Variants of a minibinder against an ArsC family reductase

The target is an ArsC family reductase from Alphaproteobacteria.

Target sequence: MIILFGLKNCDRCRKARKWLDHTGTDYQFVDVRDQGIEGDLIDRWIDAVGWEALLNRRGTTWRGLDEEVRQAVDAQSARDLMMAHPALVKRPIWDLGTRIVVGFDDSMKALIGAQEVQA

Starting binder sequence: QDFEAGLSPADRAVVAEMRAFGDRYAGDSERGERELERVAEEFVALARRLKKESSRRAEGVIDTFDRMYEKLQ

Folding the sequences together gives this model.
């Protein structure tokens, strides 16, 4: 079972869900703003891909942080920030059971398609 | 759209400008990013202020900005 984490109003998440529906792939969608991000969950993602790969520095939430906070960001503060502000997490996040991957593009479609056949 | 019903006319105009900005610079990330640096403060200030008043409205603005930013790419 694929678990797709993201925000329900995120266009990239909507595109990923539309693609999964079209291919008939079973999945569960989890909106991280509604559910929240628990410590065990964020640690699982950080362990898999690294905090720098997870941290979204493009939106209003990042831009709205104090400059000192942005300049000093590190593994611990990034973790705390993403738990406090789910919009700071890049999305979608794919939990394939065996691995965690982030984003959605043509190479991700190929990766997810190969993983689904193997299962 | 639902979050916009609770916004003041001035705040709705800012949200409309976010959408217009995305349309104006669609696919033009170089110019769009440069121009965004000039105007982003207004968009960010709205999200920050709404965060203190209504998390639902703040989330709507955050999502609208993210949608706008994605169009630049």
């Amino acid at each position: 079972m694929i678990i797709l984490f993201g925000l329900k109003n995120c266009d990239r998440c909507r595109k990923a869900r539309k693609w999964l529906d079209h291919t008939g792939t079973d999945y569960q969608f989890v909106d991280v703003r509604d559910q929240g991000i628990e410590g065990d969950l964020i640690d699982r993602w950080i362990d898999a891909v690294g905090w720098e790969a997870l941290l979204n520095r493009r939106g209003t939430t990042w831009r709205g942080l104090d400059e000192e906070v942005r300049q000093a960001v590190d593994a611990q503060s990034a973790r705390d920030l993403m738990m406090a502000h789910p919009a700071l997490v890049k999305r979608p996040i794919w939990d394939l059971g065996t691995r965690i991957v982030v984003g959605f593009d043509d190479s991700m479609k190929a990766l997810i398609g190969a993983q689904e056949v193997q299962a | 759209q639902d979050f916009e019903a609770g916004l003041s006319p001035a705040d709705r105009a800012v949200v409309a400008e976010m959408r217009a900005f995305g349309d104006r610079y669609a696919g033009d990330s170089e110019r769009g990013e440069r121009e965004l640096e000039r105007v982003a403060e207004e968009f960010v200030a709205l999200a920050r202020r709404l965060k203190k008043e209504s998390s639902r409205r703040a989330e709507g603005v955050i999502d609208t900005f993210d949608r706008m930013y994605e169009k630049l790419q």

All structures here are computed models, and every binding outcome is a prediction drawn from them, not a measurement.

1. What does p.Glu59Asp do to the starting binder, the first parent sequence? Prediction: the mutant ranks much lower. Binder Glu59, in helix 3, lies against target Arg33 and forms a salt bridge with it. Aspartate keeps the charge on a shorter side chain, but the mutant cannot be placed reliably on the target, so the cause of the drop is unclear.

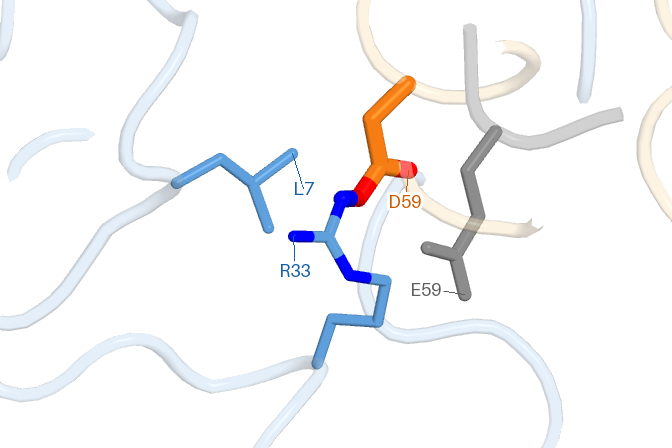
Binder p.Glu59Asp near target Leu7 and Arg33, with the old side chain gray, the new one orange and target residues blue. These views use one predicted model apiece and draw its polar contacts as dashes; the text follows the consensus of the predictions, so the two can differ.

2. How does p.Arg67Glu, also in helix 3, fare? Prediction: the modelled interaction gets weaker. Binder Arg67 hydrogen-bonds to the backbone of target Asn9 and pairs with Asp11, despite the like charge of target Arg14 nearby. The mutant's position is uncertain, but glutamate plausibly repels Asp11.

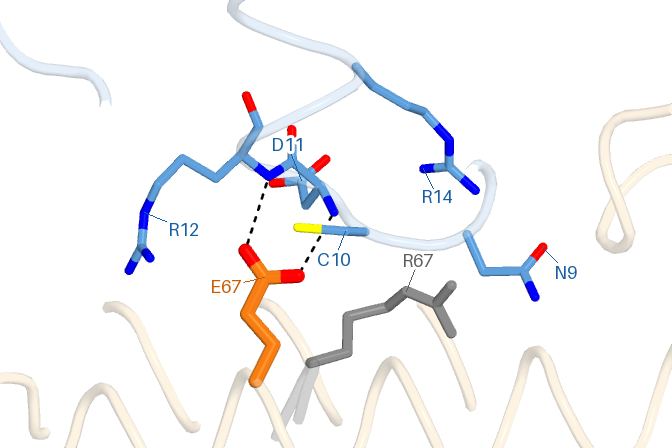
Binder p.Arg67Glu with target Asn9, Asp11 and Arg14.

3. What follows from p.Phe65Leu? Prediction: it is far inferior by the score. The ring of binder Phe65, in helix 3, rests on target Gly59, Thr60 and Arg63. No dependable complex emerges with leucine, which is also hydrophobic but may fit this patch less well than a flat ring.

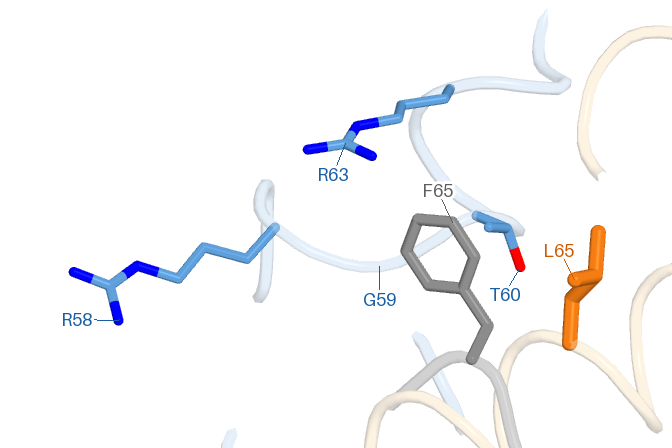
Binder p.Phe65Leu with target Arg58, Gly59, Thr60 and Arg63.

4. Where does p.Asp63Phe rank? Prediction: far lower than the parent sequence. Binder Asp63, in helix 3, makes a hydrogen bond to target Asn9 and a salt bridge to target Arg33. A phenyl ring can supply neither, which may be why the model finds no convincing arrangement.

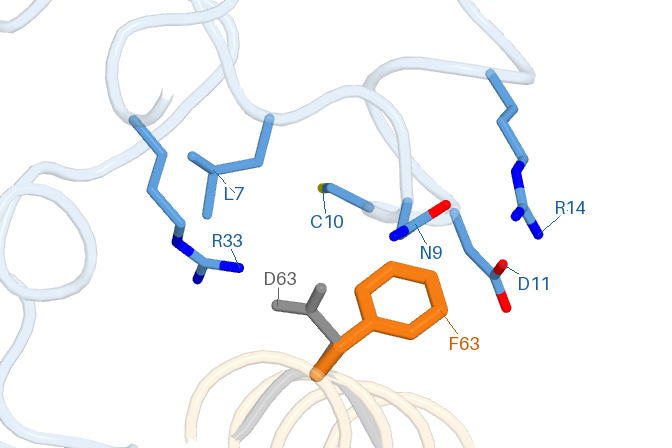
Binder p.Asp63Phe overlaid on the parent pose, near target Asn9 and Arg33.

5. What happens when p.Ala47Ile, p.Arg48Lys and p.Phe65Trp come together? Prediction: the modelled interaction gets much weaker. In binder helix 2, Ala47 grazes target Thr60 and Arg48 leans on target Gly64. Isoleucine, or tryptophan in place of Phe65, could crowd the surface around Thr60, but the mutant's placement is unresolved and no single substitution can be blamed.

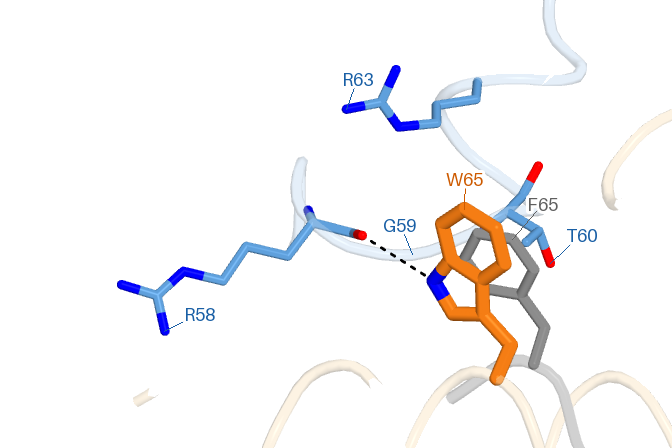
Binder p.Phe65Trp with target Arg58, Gly59, Thr60 and Arg63.

6. How do p.Val44Ile, p.Arg56Leu and p.Arg67Met perform as a set? Prediction: they are expected to diminish binding greatly. Binder Val44, in helix 2, sits against target Thr60 and Arg63, while binder Arg56, in helix 3, has no consistent partner. Methionine cannot keep the salt bridge from position 67 to target Asp11. Without a trustworthy complex, the three effects cannot be separated.

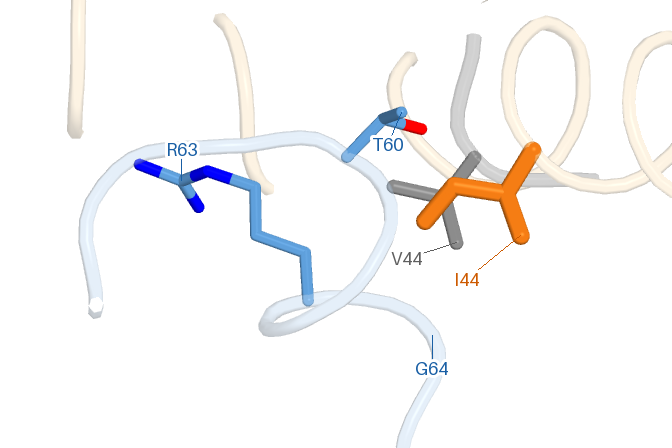
Binder p.Val44Ile with target Thr60, Arg63 and Gly64.

7. What does p.Arg48Lys do alone? Prediction: the mutant is superior by the score. Binder Lys48 keeps the packing against target Gly64 and adds a hydrogen bond to its backbone, a possible source of the gain. This mutant becomes the parent sequence.

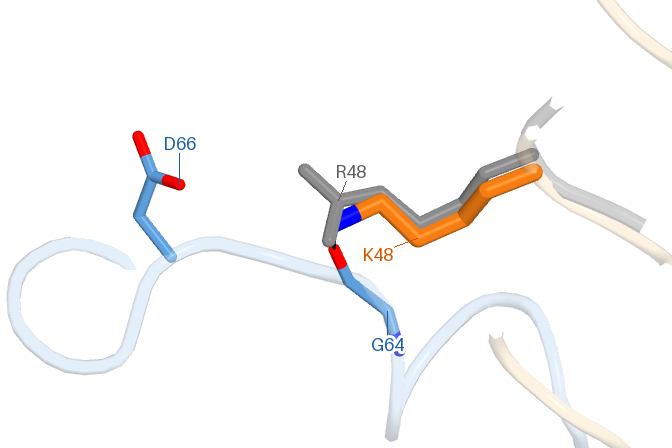
Binder p.Arg48Lys with target Gly64 and Asp66.

8. What is the effect of p.Leu36Ala in helix 2? Prediction: the mutant ranks much lower. Binder Leu36 only brushes target Arg63, so direct contact hardly explains why the mutant has no clear binding position. Leucine may instead support the binder's own fold.

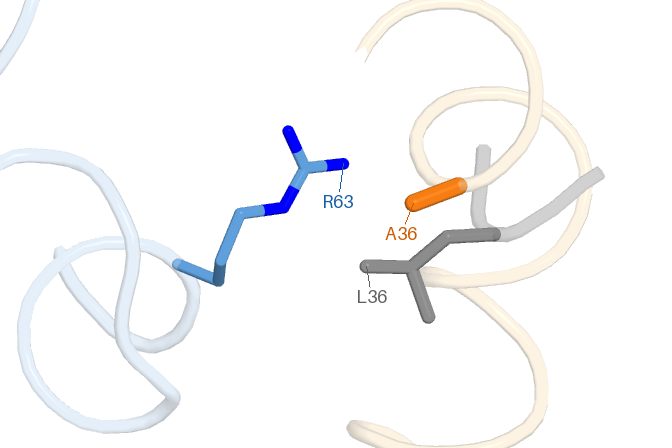
Binder p.Leu36Ala with target Arg63.

9. How does the combination of p.Phe43Ala, p.Lys48Arg and p.Glu59Asp compare? Prediction: the modelled interaction gets stronger. Binder Ala43, in helix 2, skims target Thr60 as phenylalanine did. The restored Arg48 hydrogen-bonds to the backbone of target Gly64, and Asp59 keeps the packing and salt bridge with target Arg33. Binder Glu37 loses its bridge to target Arg63. These contacts do not explain the gain, though the contrast with mutant 1 suggests that the effect of Asp59 depends on the surrounding sequence. All three substitutions pass into the parent sequence.

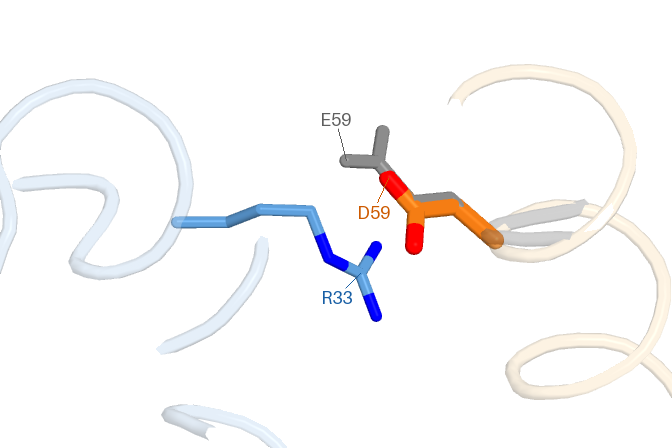
Binder p.Glu59Asp with target Arg33.

10. What comes of p.Arg48Lys, p.Phe65Val and p.Glu70His? Prediction: the mutant is far inferior by the score. It gives up both the ring that covers target Gly59, Thr60 and Arg63 and the helix 3 acid that pairs with target Arg12, and its docking is uncertain. Because Lys48 is favorable in mutant 7, the other two substitutions are likelier causes.

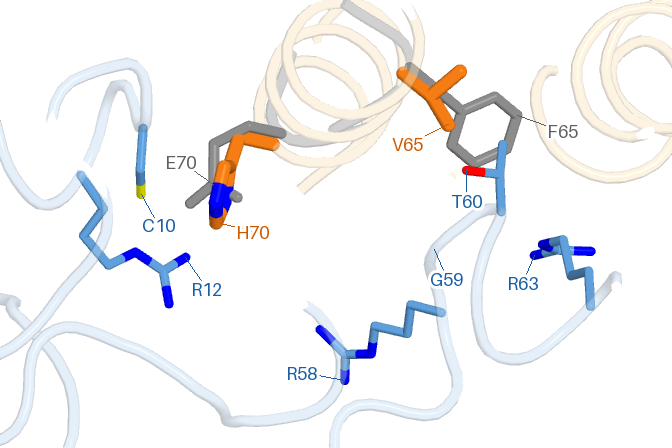
Binder p.Phe65Val and p.Glu70His overlaid on the parent pose, near target Arg12, Gly59, Thr60 and Arg63.

11. Where do p.Val44Tyr, p.Arg48Leu and p.Arg67Asn place the binder? Prediction: it ranks lower. Binder position 44 trades its packing on target Thr60 and Arg63 for packing and a backbone hydrogen bond at Gly64, which Leu48 no longer holds. Binder Asn67 hydrogen-bonds to target Asn9 and Asp11 and touches Cys10. Binder Glu33, Glu37 and Ile62 gain contacts with target Arg58, Arg63 and Thr60 respectively, while binder Asp63 loses its hydrogen bond to Asn9. The new contacts apparently do not repay the losses.

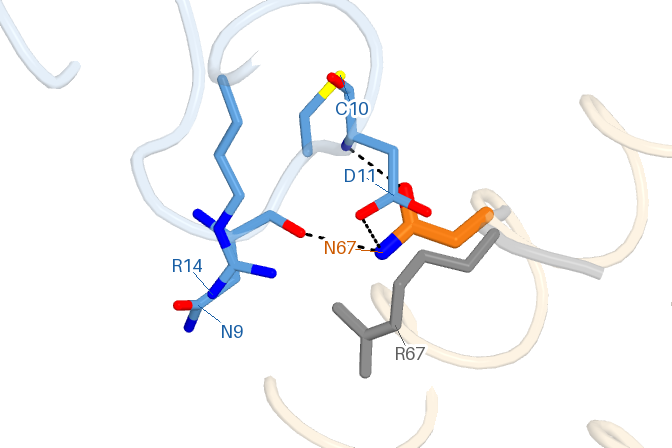
Binder p.Arg67Asn with target Asn9, Cys10, Asp11 and Arg14.

12. What does p.Glu70Pro do? Prediction: it is expected to diminish binding sharply. Proline removes the charge that pairs with target Arg12 and, lacking a backbone amide hydrogen, may also distort helix 3. There is no reliable complex to distinguish these effects.

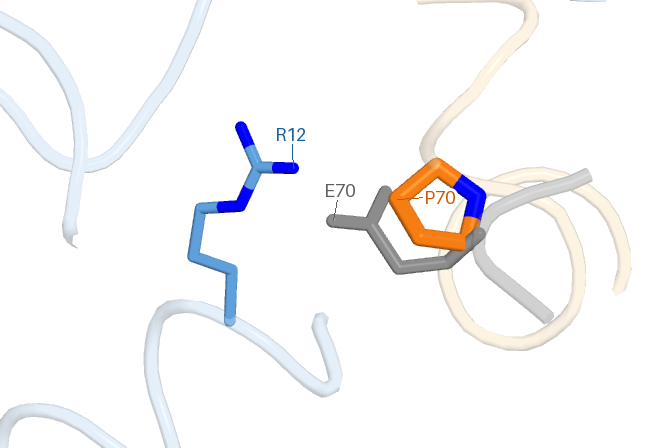
Binder p.Glu70Pro overlaid on the parent pose, near target Arg12.

13. How do p.Ala40Trp, p.Asp66Trp and p.Glu70Gly fare together? Prediction: the modelled interaction gets far weaker. Binder Ala40, in helix 2, fits against target Arg63, while binder Asp66 and Glu70, in helix 3, pair with target Arg91 and Arg12. The mutant has no well-defined placement. Added bulk, lost charges and a more flexible helix could each contribute.

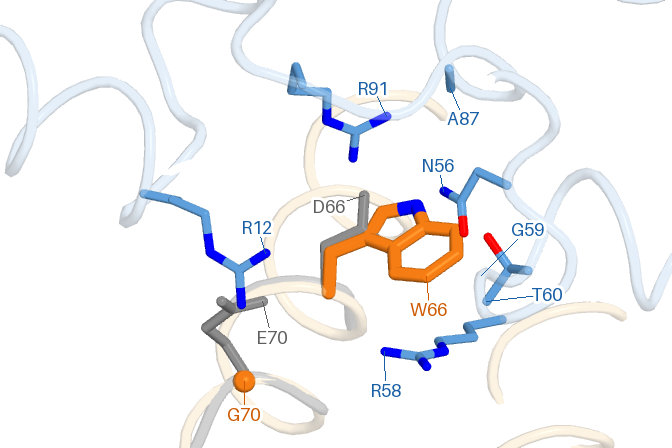
Binder p.Asp66Trp and p.Glu70Gly overlaid on the parent pose, near target Arg12, Thr60 and Arg91.

14. What is the result of p.Tyr69Leu in helix 3? Prediction: it is expected to boost binding. Leucine lies against target Arg58, as tyrosine did. Binder Glu33 gains a salt bridge to that arginine, and binder Glu70 now packs against target Arg12, so the smaller side chain may let nearby charged groups settle together. The substitution joins the parent sequence.

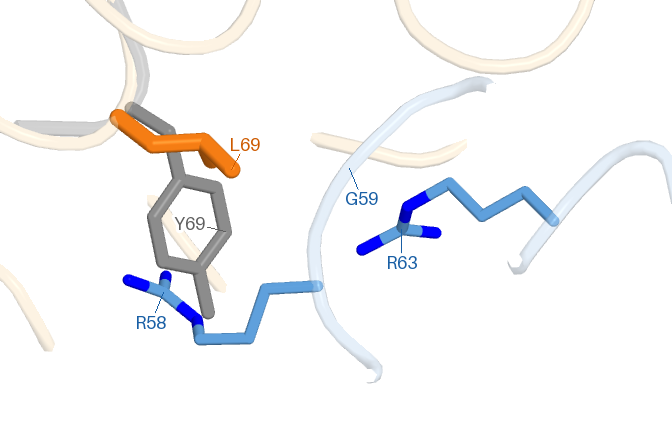
Binder p.Tyr69Leu with target Arg58, Gly59 and Arg63.

15. How does p.Ile62His compare? Prediction: it is inferior by the score. Binder Ile62, in helix 3, makes only glancing contact with target Arg33, Thr60, Thr61 and Ala87. Histidine presses on Thr60 and hydrogen-bonds to it. Binder Glu37 regains its bridge to target Arg63, but Phe65 loses its packing there. A polar ring at position 62 may disturb the neighboring hydrophobic fit.

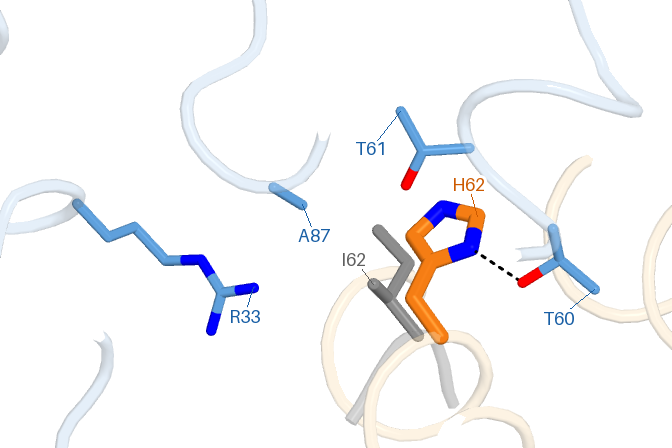
Binder p.Ile62His with target Arg33, Thr60, Thr61 and Ala87.

16. What happens with p.Arg67Leu? Prediction: the ranking is essentially unchanged. Leucine still touches target Asp11 but loses the salt bridge and the hydrogen bond to target Asn9. Binder Glu70 also loses its packing and backbone hydrogen bond with target Arg12. Relief of repulsion from target Arg14 may offset these losses. The parent sequence keeps Arg67.

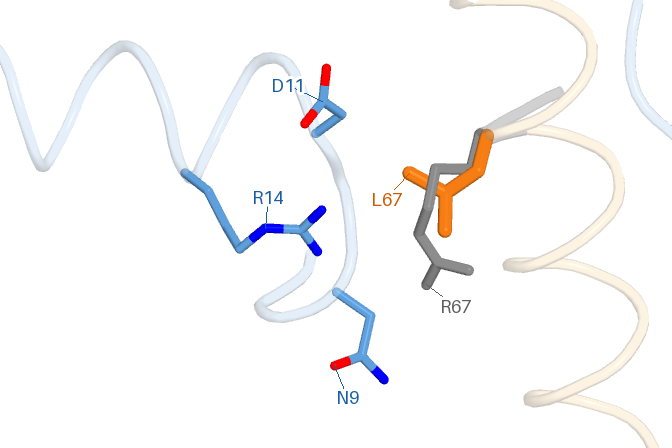
Binder p.Arg67Leu with target Asn9, Asp11 and Arg14.

17. What does p.Ala47Leu bring? Prediction: the modelled interaction gets weaker. Leucine makes fuller contact with target Thr60 than alanine does, but binder Arg48 no longer packs against target Gly64. The extra bulk may shift this stretch of helix 2.

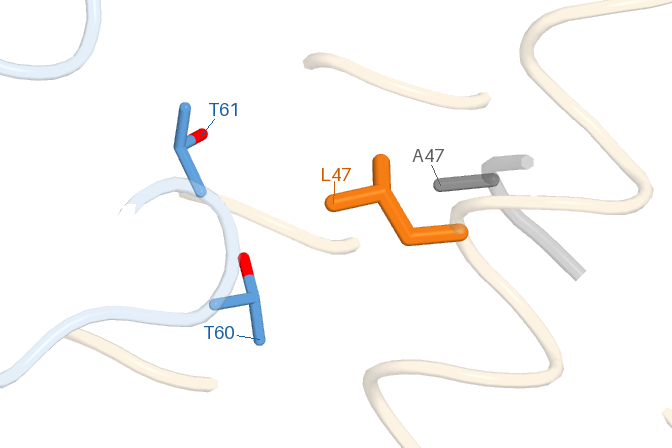
Binder p.Ala47Leu with target Thr60 and Thr61.

18. Where does the mutant with p.Ile62Leu, p.Phe65Val and p.Arg67His rank? Prediction: much lower. The substitutions alter a light contact near target Thr60, the ring over target Gly59, Thr60 and Arg63, and the partner of target Asp11. No credible complex results. Loss of Phe65 is a likely contributor given mutant 3, although it is not isolated here.

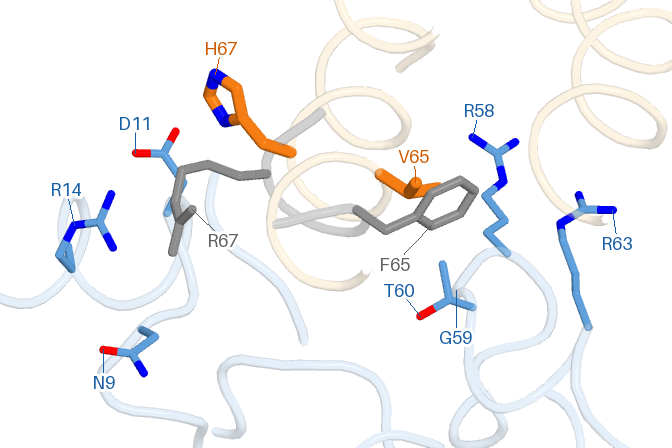
Binder p.Phe65Val and p.Arg67His with target Asn9, Asp11, Thr60 and Arg63.

19. What is the effect of p.Glu33Arg in helix 2? Prediction: the mutant is about level by the score. The new arginine has no lasting target contact, so the bridge to target Arg58 disappears, as does the hydrogen bond from binder Glu70 to the backbone of target Arg12. Both appear dispensable. The parent sequence keeps Glu33.

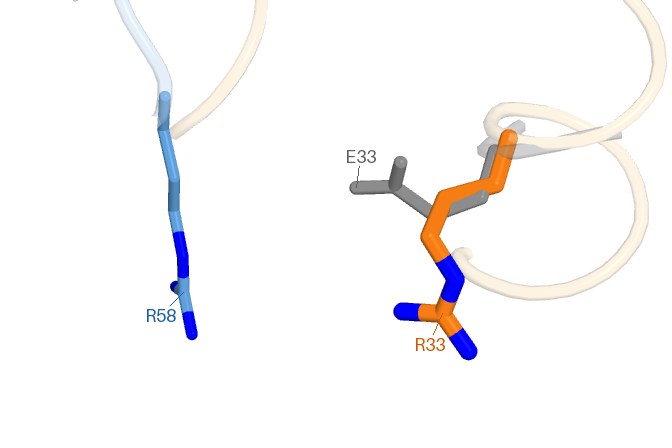
Binder p.Glu33Arg with target Arg58.

The best design overall is mutant 14, which ranks far higher than the start and has a confidently modelled interface. It carries p.Phe43Ala, p.Glu59Asp and p.Tyr69Leu, with position 48 back at arginine.

Final binder sequence: QDFEAGLSPADRAVVAEMRAFGDRYAGDSERGERELERVAEEAVALARRLKKESSRRADGVIDTFDRMLEKLQ

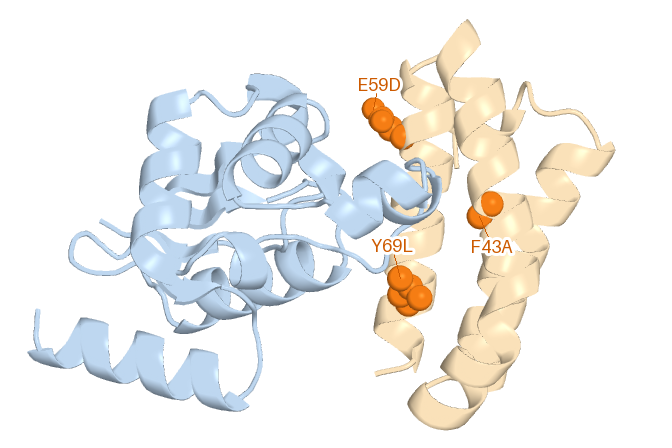
The final complex, with the target pale blue, the binder pale orange and side chains that differ from the start as orange spheres.

Against this arginine-rich site, the predictions favor an acidic face on binder helix 3: Asp59 and Asp63 for target Arg33, Asp66 for target Arg91, and Glu70 for target Arg12. Aspartate at 59 is favored only in the combination that includes Ala43, and Asp66 is never changed alone. The predictions also favor phenylalanine at binder position 65, over target Gly59, Thr60 and Arg63, and leucine at 69, against target Arg58. On helix 2, the best design has small side chains at 40, 43, 44 and 47, with a long hydrogen-bond donor at 48 reaching the backbone of target Gly64. Binder position 67 accepts arginine or leucine, and the charge at binder position 33 matters little.

The predictions disfavor replacing binder Phe65, removing the helix 3 acids, trimming Leu36, and introducing glutamate at 67, histidine at 62, extra bulk at 47 or proline at 70. They also suggest that a new contact is seldom worth making if it costs existing packing around target Arg63 and Gly64.